The target is the energy transducer TonB from Alphaproteobacteria, possibly a single domain of it, and the binder is a nanobody.

Target sequence: AQQAAQASAPAAPTARRGAADGLDVSAPPGASRNYAAKVRSWLYAHKIYPRRARMRHEEGRVQVRFVIDRAGVLIEGVIIQGSGNGALDEEAAAMMRRASPFPKAPGDVPGERIEFVAPIEFILPV

Starting nanobody: QVQLQESGGGVVGPGGSLRLACAFSGRISSIDILAWFRQTPGEERDFVAAIMGDSDRTSYGDFVEGRFTITRDNAKNTVNLQMNFLKPEDTADYYCAAADDDDTDEFGFYWGQGTQVTVSS

Structure prediction before any mutation:
Amino acid sequence: AQQAAQASAPAAPTARRGAADGLDVSAPPGASRNYAAKVRSWLYAHKIYPRRARMRHEEGRVQVRFVIDRAGVLIEGVIIQGSGNGALDEEAAAMMRRASPFPKAPGDVPGERIEFVAPIEFILPV
Amino acid sequence: QVQLQESGGGVVGPGGSLRLACAFSGRISSIDILAWFRQTPGEERDFVAAIMGDSDRTSYGDFVEGRFTITRDNAKNTVNLQMNFLKPEDTADYYCAAADDDDTDEFGFYWGQGTQVTVSS
Repeated sequence: AQQAAQASAPAAPTARRGAADGLDVSAPPGASRNYAAKVRSWLYAHKIYPRRARMRHEEGRVQVRFVIDRAGVLIEGVIIQGSGNGALDEEAAAMMRRASPFPKAPGDVPGERIEFVAPIEFILPV
Repeated sequence: QVQLQESGGGVVGPGGSLRLACAFSGRISSIDILAWFRQTPGEERDFVAAIMGDSDRTSYGDFVEGRFTITRDNAKNTVNLQMNFLKPEDTADYYCAAADDDDTDEFGFYWGQGTQVTVSS
């Protein structure tokens, strides 16, 4: 039997890392949430709408996962669900690299490596 | 509750320089990120530069290619963008933006009203 269902540890205690939050949720909620918001805002500030996609009115959402160290240096960044559009997917990967280093992890956020999962939305004004 | 006002835009020839300033006021105690974006008519705002509110960490869009420098002056509550070696493609409305750590559910910036930069021969 495969351990392909290892992501299905649904009865796990609150100490289990929450993929949706992108942080280890065992920390006090306010501290973890504030840091996650700062990291997310920093990442989103680095979004560049690819010119070719913008001119073609191509929109999409890319789900990314990235891991940083306590100094905010990007260790790993991957696309876990692509948009179906190569230019948008390439930008999502590029923006993670441009944003490194991210905000430094505060003392009340535990762990030597901190994982984030975030949507990157490419939406054009009407 | 953060108010932003840009200044310093204008018309300059190719290769010229301009210095944009953005004054911010209001509830400024937890501003995490100060940034500049630019926009041409009918397009989304493009990232130009960002600086963290509490450190010297900066970041720039790829098109900047070392020509622009973002700085902040905490004594004057300003963030500045020095733009050198300007090209016609830099023509745009330039917007100052600020983000704080109170964004709990979605990405958001407070925005200024913009200042026009025109680079023409």

Every structure and binding outcome here is computed, not measured, and any of them could be wrong.

Residues are numbered sequentially along each chain as shown, and the parent is always the best design so far, at first the starting nanobody. The first mutant carries Ser59Gly in CDR2 and Thr104Leu in CDR3. It is predicted to keep the affinity of the parent, which stays in place. In the parent, Ser59 touches the target's Trp42 and His46 and hydrogen-bonds to His46, while Thr104 has no lasting contact. Glycine has no side chain with which to make that hydrogen bond. The mutant's own contacts are not modelled reliably, so they can't show why the loss goes unpunished, or whether Thr104Leu offsets it.

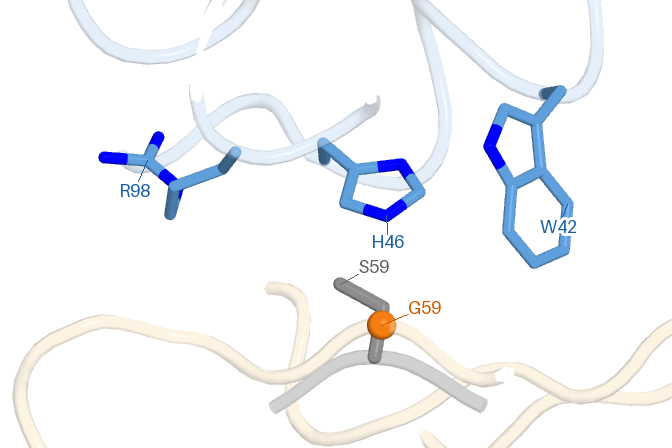
Ser59Gly in close-up, with the old side chain in gray, the new residue in orange and the target's Trp42, His46 and Arg98 in blue. These views use one predicted model apiece and draw its polar contacts as dashes; only those that persist from model to model count as bonds in the text.

Next come Ser59Tyr in CDR2 and Phe109Tyr in CDR3. Carrying both, the binder is probably weaker than the parent, which is kept. Ser59 starts out against the target's Trp42 and His46, and Phe109 rests on the target's Ala45, a small nonpolar residue. Tyrosine is much bulkier than serine, so crowding at position 59 is one possible reason. The new contacts can't be trusted, though, and the two mutations are not separated.

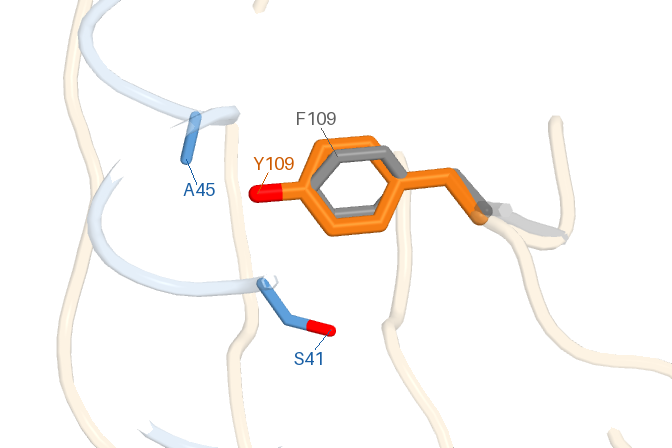
Phe109Tyr laid onto the earlier design's pose, with the target's Ser41 and Ala45.

Met52Leu is a single mutation in CDR2. It is expected to raise affinity for the target, and the mutant becomes the new parent. Met52 lies against the target's Trp42, Phe102 and Pro103. Leu52 keeps Trp42 and Pro103 but gives up Phe102, and the whole binder shifts a little. Both side chains are nonpolar, so the greasy character of the spot is preserved. A shorter contact list doesn't explain a gain, and the reason may lie in the shifted pose.

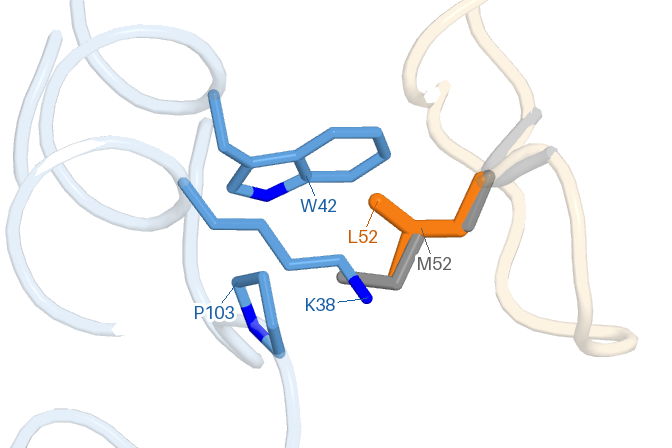
Met52Leu in the new pose with the old binder laid over it, alongside the target's Lys38, Trp42 and Pro103.

Phe107Tyr and Gly108Val are neighbours in CDR3. I'd call the pair neutral for predicted binding to the target, so the parent doesn't change. Phe107 sits against the target's Arg40 and Tyr44. In the shifted pose, Tyr107 touches Ala37, Lys38 and Ser41 instead, while position 108 has no lasting contact before or after. Elsewhere, the binder's Arg57 trades its contact with Trp42 for one with Lys104, and swaps a hydrogen bond to the backbone of Ser100 for bonds to the backbones of Ala71 and Phe102. Tyrosine is still a large aromatic, which may be why the exchange roughly balances.

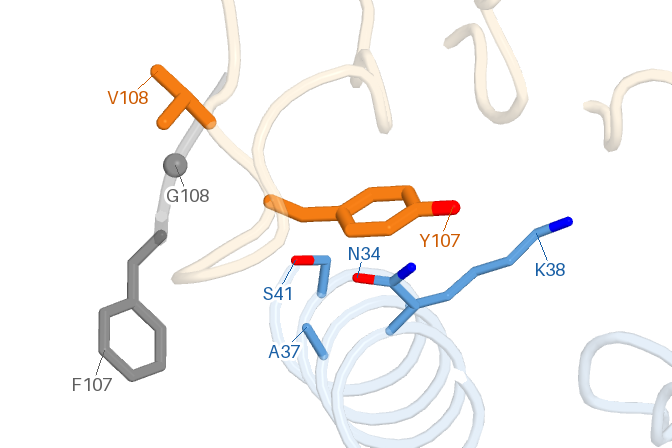
Phe107Tyr and Gly108Val in the new pose with the old binder laid over it, near the target's Asn34, Ala37, Lys38 and Ser41.

The next mutant combines Asp32Leu in CDR1 with Gly53Lys in CDR2. By prediction, it should bind the target more avidly than the parent, and it takes over as parent. Asp32 forms a salt bridge with the target's Lys38. Leu32 can't do that, but it touches both Ala37 and Lys38. Leucine can rest on Ala37 and on the carbon chain of Lys38, which perhaps repays the lost charge pair. The binder's Leu52 also gains contact with Lys38. Lys53 makes no lasting contact, but its share of the gain remains untested.

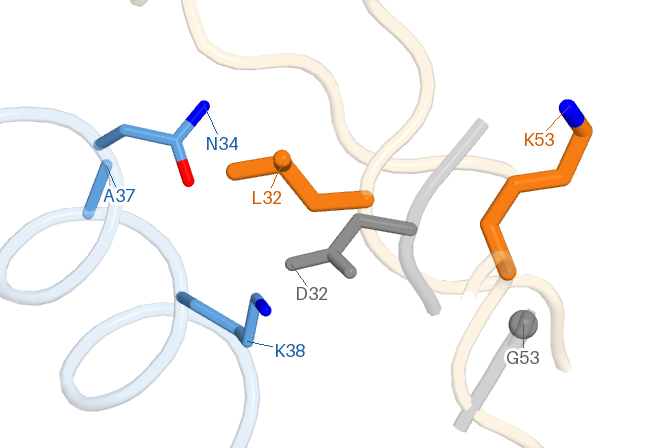
Asp32Leu and Gly53Lys, with the target's Asn34, Ala37 and Lys38.

Leu52Tyr in CDR2 now comes together with Phe109Pro in CDR3. The likely effect, as modelled, is that binding gets much weaker, and the parent is retained. Leu52 lies among the target's Lys38, Trp42 and Pro103, and Phe109 rests on Ala45. Tyrosine is larger than leucine and brings a polar hydroxyl, so it may fit poorly there. Proline also removes an aromatic side chain and stiffens the loop. No dependable contacts exist for the mutant, and the blame can't be divided.

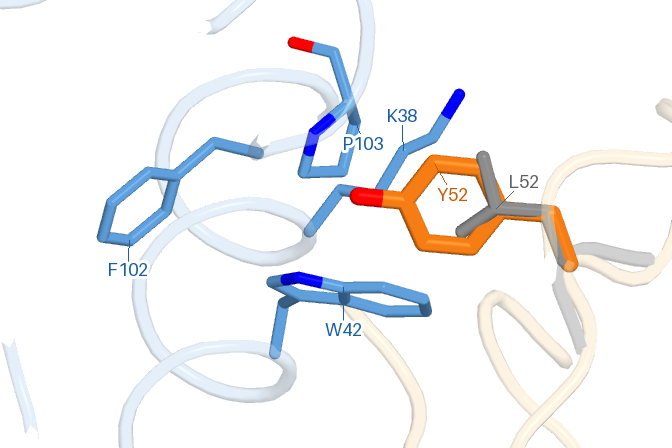
Leu52Tyr laid onto the earlier design's pose, with the target's Lys38, Trp42, Phe102 and Pro103.

Leu52Tyr returns, this time beside Ile51Trp, also in CDR2. The mutant is predicted to lose a great deal of affinity for the target, and the parent holds. Ile51 only grazes the target's Trp42, whereas Leu52 is in firm contact with Lys38, Trp42 and Pro103. Both mutations put a bulky aromatic where a smaller aliphatic side chain was, so crowding is a reasonable guess. The mutant's contacts are too uncertain to confirm it. Leu52Tyr has now appeared in two badly predicted mutants, but never alone.

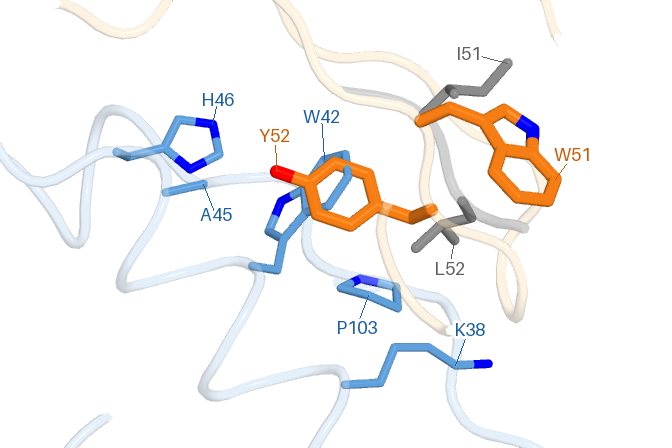
Ile51Trp and Leu52Tyr laid onto the earlier design's pose, near the target's Lys38, Trp42, Ala45, His46 and Pro103.

Asp54Val is a single mutation in CDR2. Carrying it, the binder is probably a far weaker one than the parent, which remains. Asp54 forms a salt bridge with the target's Lys38. Valine has no charge and can't replace that attraction, which is the likeliest reason for the loss. Although the mutant's new contacts are not placed reliably, the predicted effect belongs to this position alone.

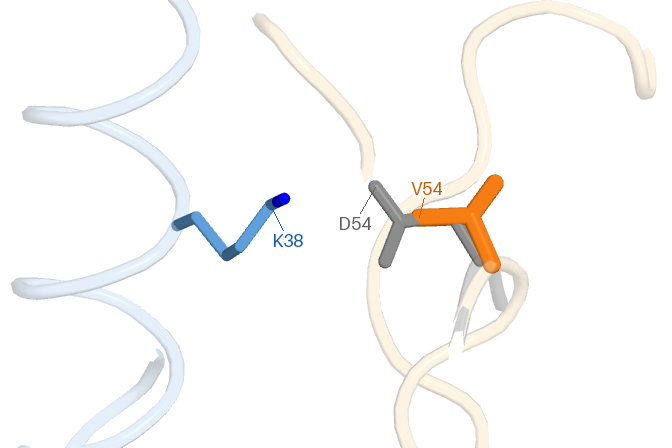
Asp54Val laid onto the earlier design's pose, with the target's Lys38.

Leu52Trp and Thr58Leu both fall in CDR2. Together they are expected to lower affinity for the target severely, so the parent is unchanged. Leu52 has the same three neighbours as before, Lys38, Trp42 and Pro103, while Thr58 only brushes Trp42. Tryptophan is the largest side chain of all, and it may be too big for the space leucine fills. That would match the tyrosine results, but here too a second mutation is present and the new contacts are unclear.

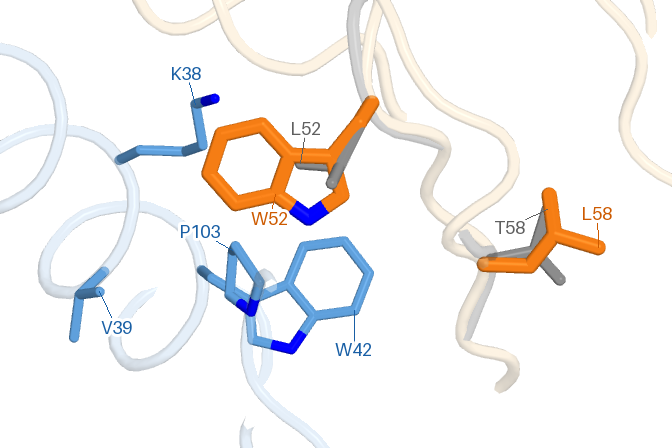
Leu52Trp and Thr58Leu laid onto the earlier design's pose, with the target's Lys38, Val39, Trp42 and Pro103.

Ser55Gly and Arg57Ile are also CDR2 mutations. I'd call the pair a loser for predicted binding to the target, and the parent stays. Ser55 has no lasting contact in either version. Arg57 touches the target's Trp42 and Pro101 and hydrogen-bonds to the backbones of Ala71, Pro101 and Phe102, despite lying near the like-charged Lys104. Ile57 keeps only Trp42. Isoleucine's side chain can't form hydrogen bonds, and losing them probably outweighs any relief from the nearby positive charge, though Ser55Gly may contribute.

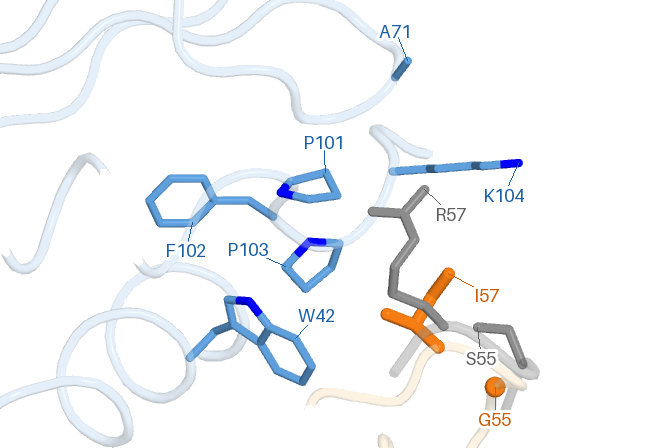
Ser55Gly and Arg57Ile, with the target's Trp42, Ala71, Pro101, Phe102, Pro103 and Lys104.

The next mutant has Leu32Met in CDR1 and Thr104Arg in CDR3. It should, by prediction, bind the target far less avidly than the parent, which is kept. Leu32 rests on the target's Ala37 and Lys38, and Thr104 makes no lasting contact. Methionine is nonpolar like leucine, so the size of the drop is surprising from that side. Arg104 adds positive charge opposite a target surface already rich in lysine and arginine, and repulsion is possible. The mutant's contacts are not reliable enough to settle it.

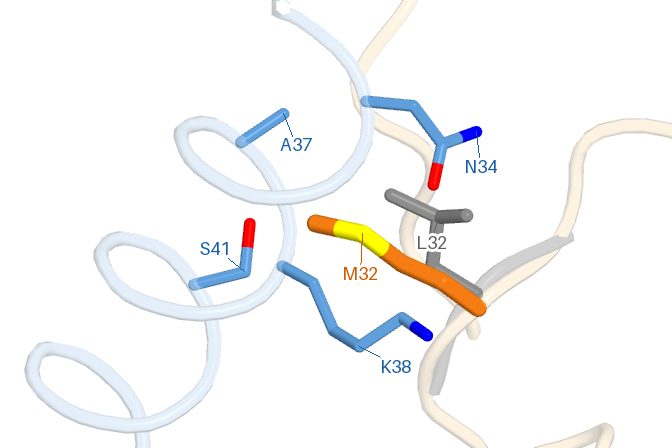
Leu32Met laid onto the earlier design's pose, with the target's Asn34, Ala37, Lys38 and Ser41.

Ile33Thr in CDR1 is joined by Asp54Ala in CDR2. The likely effect, again only computed, is that binding gets much weaker, and the parent stands. Ile33 touches the target's Ser41 and Trp42, and Asp54 holds its salt bridge with Lys38. Alanine, like valine before it, has no charge to offer Lys38. Since Asp54Val alone is predicted to be very costly, that loss could account for much of the result. How much Ile33Thr adds, by putting a polar group beside Trp42, is unknown.

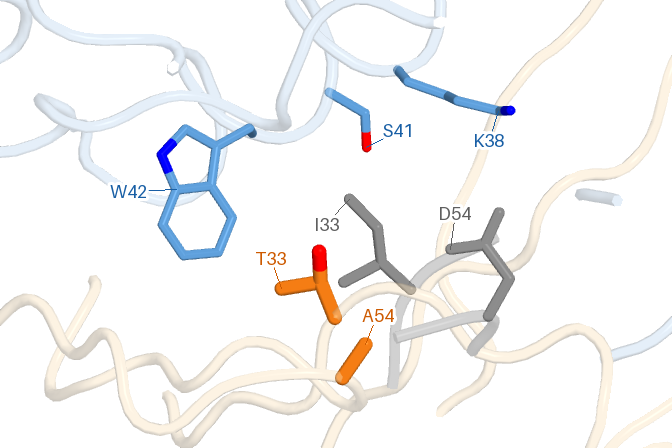
Ile33Thr and Asp54Ala, with the target's Lys38, Ser41 and Trp42.

Leu32Trp in CDR1 is paired with Ala50Val in CDR2. This mutant is predicted to lose much of its affinity for the target, and the parent is not replaced. Trp32 keeps Leu32's contacts with the target's Ala37 and Lys38 and adds Ser41. Val50 still touches Trp42, as Ala50 does. The pose shifts, however, and Leu52 loses its contact with Lys38. Both new side chains are larger, so they may push the binder out of place. More contact at position 32 clearly doesn't guarantee a better prediction.

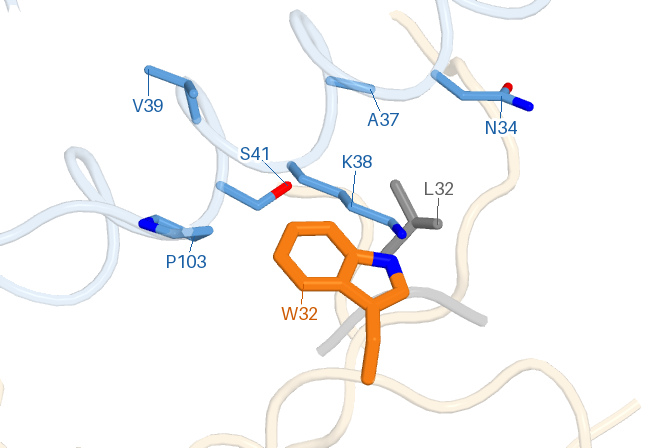
Leu32Trp, with the target's Asn34, Ala37, Lys38, Val39, Ser41 and Pro103.

Ile33Val in CDR1 and Phe109Gln in CDR3 make up the next mutant. Carrying them, the binder is probably a much stronger one than the parent, and it becomes the parent in turn. Val33 retains Ile33's contacts with the target's Ser41 and Trp42. Gln109 loses Phe109's contact with Ala45. Meanwhile the pose shifts, and the binder's Asp103 gains a salt bridge with Arg40. That new pairing of opposite charges may drive the gain, even though Asp105 now lies against the like-charged Glu121. Neither mutation can claim the credit alone.

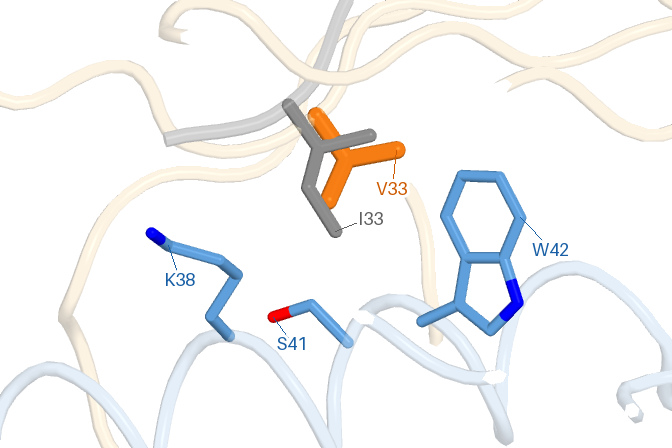
Ile33Val, with the target's Lys38, Ser41 and Trp42.

Asp100Val and Phe107Ala both alter CDR3. Together they are expected to lower affinity for the target sharply, leaving the parent as it is. Position 100 only skims the target's Ser41 in both versions. Phe107 rests on Tyr44 and Ala45, while Ala107 has no lasting contact. The Asp103 salt bridge with Arg40 disappears too, as does Leu32's contact with Lys38. Alanine is probably too small to replace phenylalanine here, but Asp100Val also removes a negative charge, and the two effects are mixed.

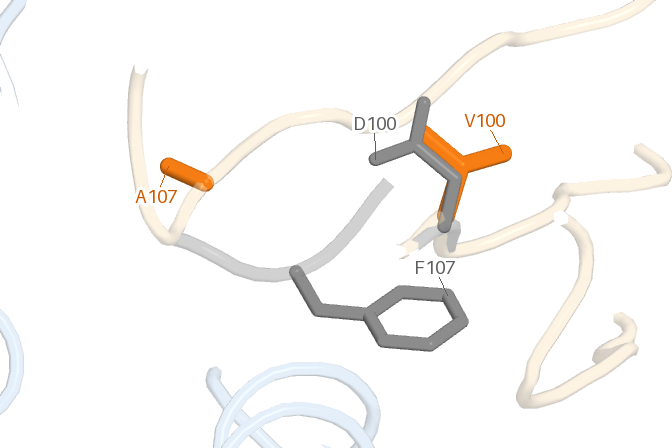
Asp100Val and Phe107Ala in the new pose with the old binder laid over it; no target residue is close enough to be drawn.

Phe107Ala appears again, now with Ala99Val, also in CDR3. I'd call this pair a loser for predicted binding to the target, and the parent is kept. Phe107's contacts with Tyr44 and Ala45 vanish once more. Val99, unlike Ala99, which just grazes Ser41, settles against both Ser41 and Ala45. The binder's Phe37 lets go of Ala45, and Glu43 loses a salt bridge with Arg51. The slightly larger valine may fill some of the space left by phenylalanine, but evidently not enough.

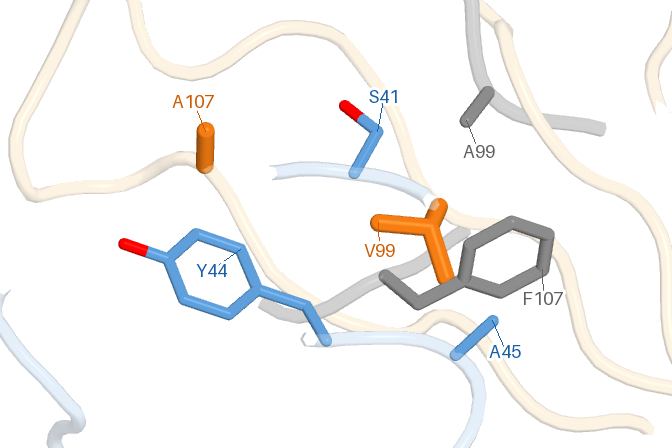
Ala99Val and Phe107Ala, with the target's Ser41, Tyr44 and Ala45.

Glu106Gly is a single CDR3 mutation. The binder with it should, by prediction, bind the target far less avidly than the parent, which is retained. Glu106 itself makes only fleeting contact with the target's Tyr44, Lys47 and Ile123, and Gly106 only skims Ser41 and Tyr44. The larger change is next door, where Asp103 loses its salt bridge with Arg40 and Asp105 leaves Glu121. Weaker attraction between the binder's negative charges and the target's positive ones is a plausible reason.

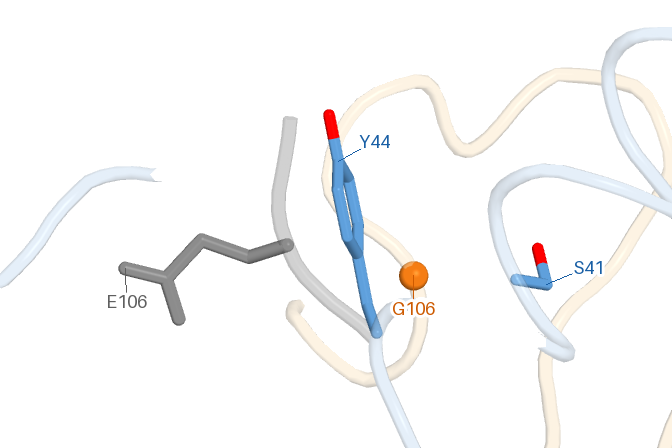
Glu106Gly in the new pose with the old binder laid over it, near the target's Ser41 and Tyr44.

Phe107Ala is now made on its own. The likely effect, as computed, is that binding gets much weaker, and the parent stays. Phe107 rests on Tyr44 and Ala45, whereas Ala107 merely grazes Tyr44. The pose shifts, Leu32 moves from Lys38 to Ser41, and both Phe37 and Phe47 of the binder lose Ala45. A large aromatic side chain probably helps hold this part of the interface together, and alanine is too small to do so. With no companion mutation, the predicted loss can be assigned to position 107.

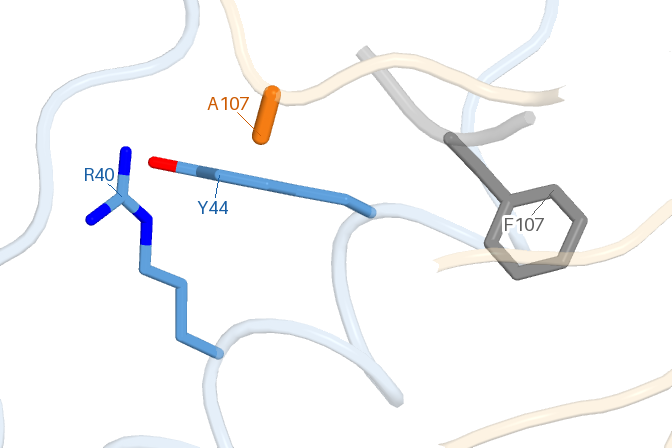
Phe107Ala in the new pose with the old binder laid over it, with the target's Arg40 and Tyr44.

The best design overall is the parent that gained Ile33Val and Phe109Gln, which also carries Met52Leu, Asp32Leu and Gly53Lys. It is predicted to bind far better than the starting nanobody.

Final nanobody: QVQLQESGGGVVGPGGSLRLACAFSGRISSILVLAWFRQTPGEERDFVAAILKDSDRTSYGDFVEGRFTITRDNAKNTVNLQMNFLKPEDTADYYCAAADDDDTDEFGQYWGQGTQVTVSS

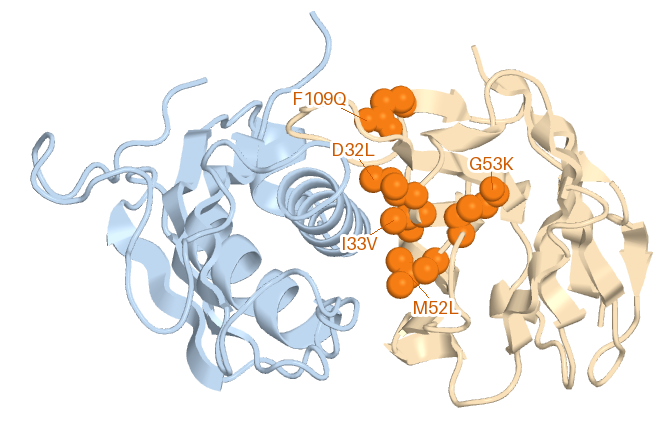
The whole final complex, with the target in pale blue, the binder in pale orange and the side chains that differ from the start as orange spheres.

What this target wants, as far as the predictions go, is a binder that grips one helix, from Ala37 to His46, and the loop around Pro101 to Pro103. The clearest requirement is an acidic residue at position 54 to pair with the target's Lys38, since valine alone there is predicted to be very costly. Position 107 favors a large aromatic against Tyr44. Alanine alone fails badly in the predictions, while tyrosine, tested with Gly108Val, looks about as good as phenylalanine. Glu106 is also worth keeping, although its direct contacts are slight.

Position 52 favors leucine, which beats methionine beside Trp42 and Pro103. Tyrosine and tryptophan are best avoided there, though each was tried only alongside another mutation. At position 32, leucine looks better than aspartate, methionine or tryptophan, again always in company. Valine at position 33 suits the surface by Ser41 and Trp42, and it arrives in the best design together with glutamine at 109, so their shares remain unknown. Arginine at 57 appears useful for its hydrogen bonds to the loop's backbone. Position 59 seems more forgiving, since glycine is tolerated beside Thr104Leu, but tyrosine is doubtful.

More broadly, the predictions favor negative charge facing the target's lysines and arginines, and compact nonpolar side chains around Trp42. They advise against removing Asp54, trimming Phe107 or crowding position 52, and against judging a mutation by its number of contacts alone.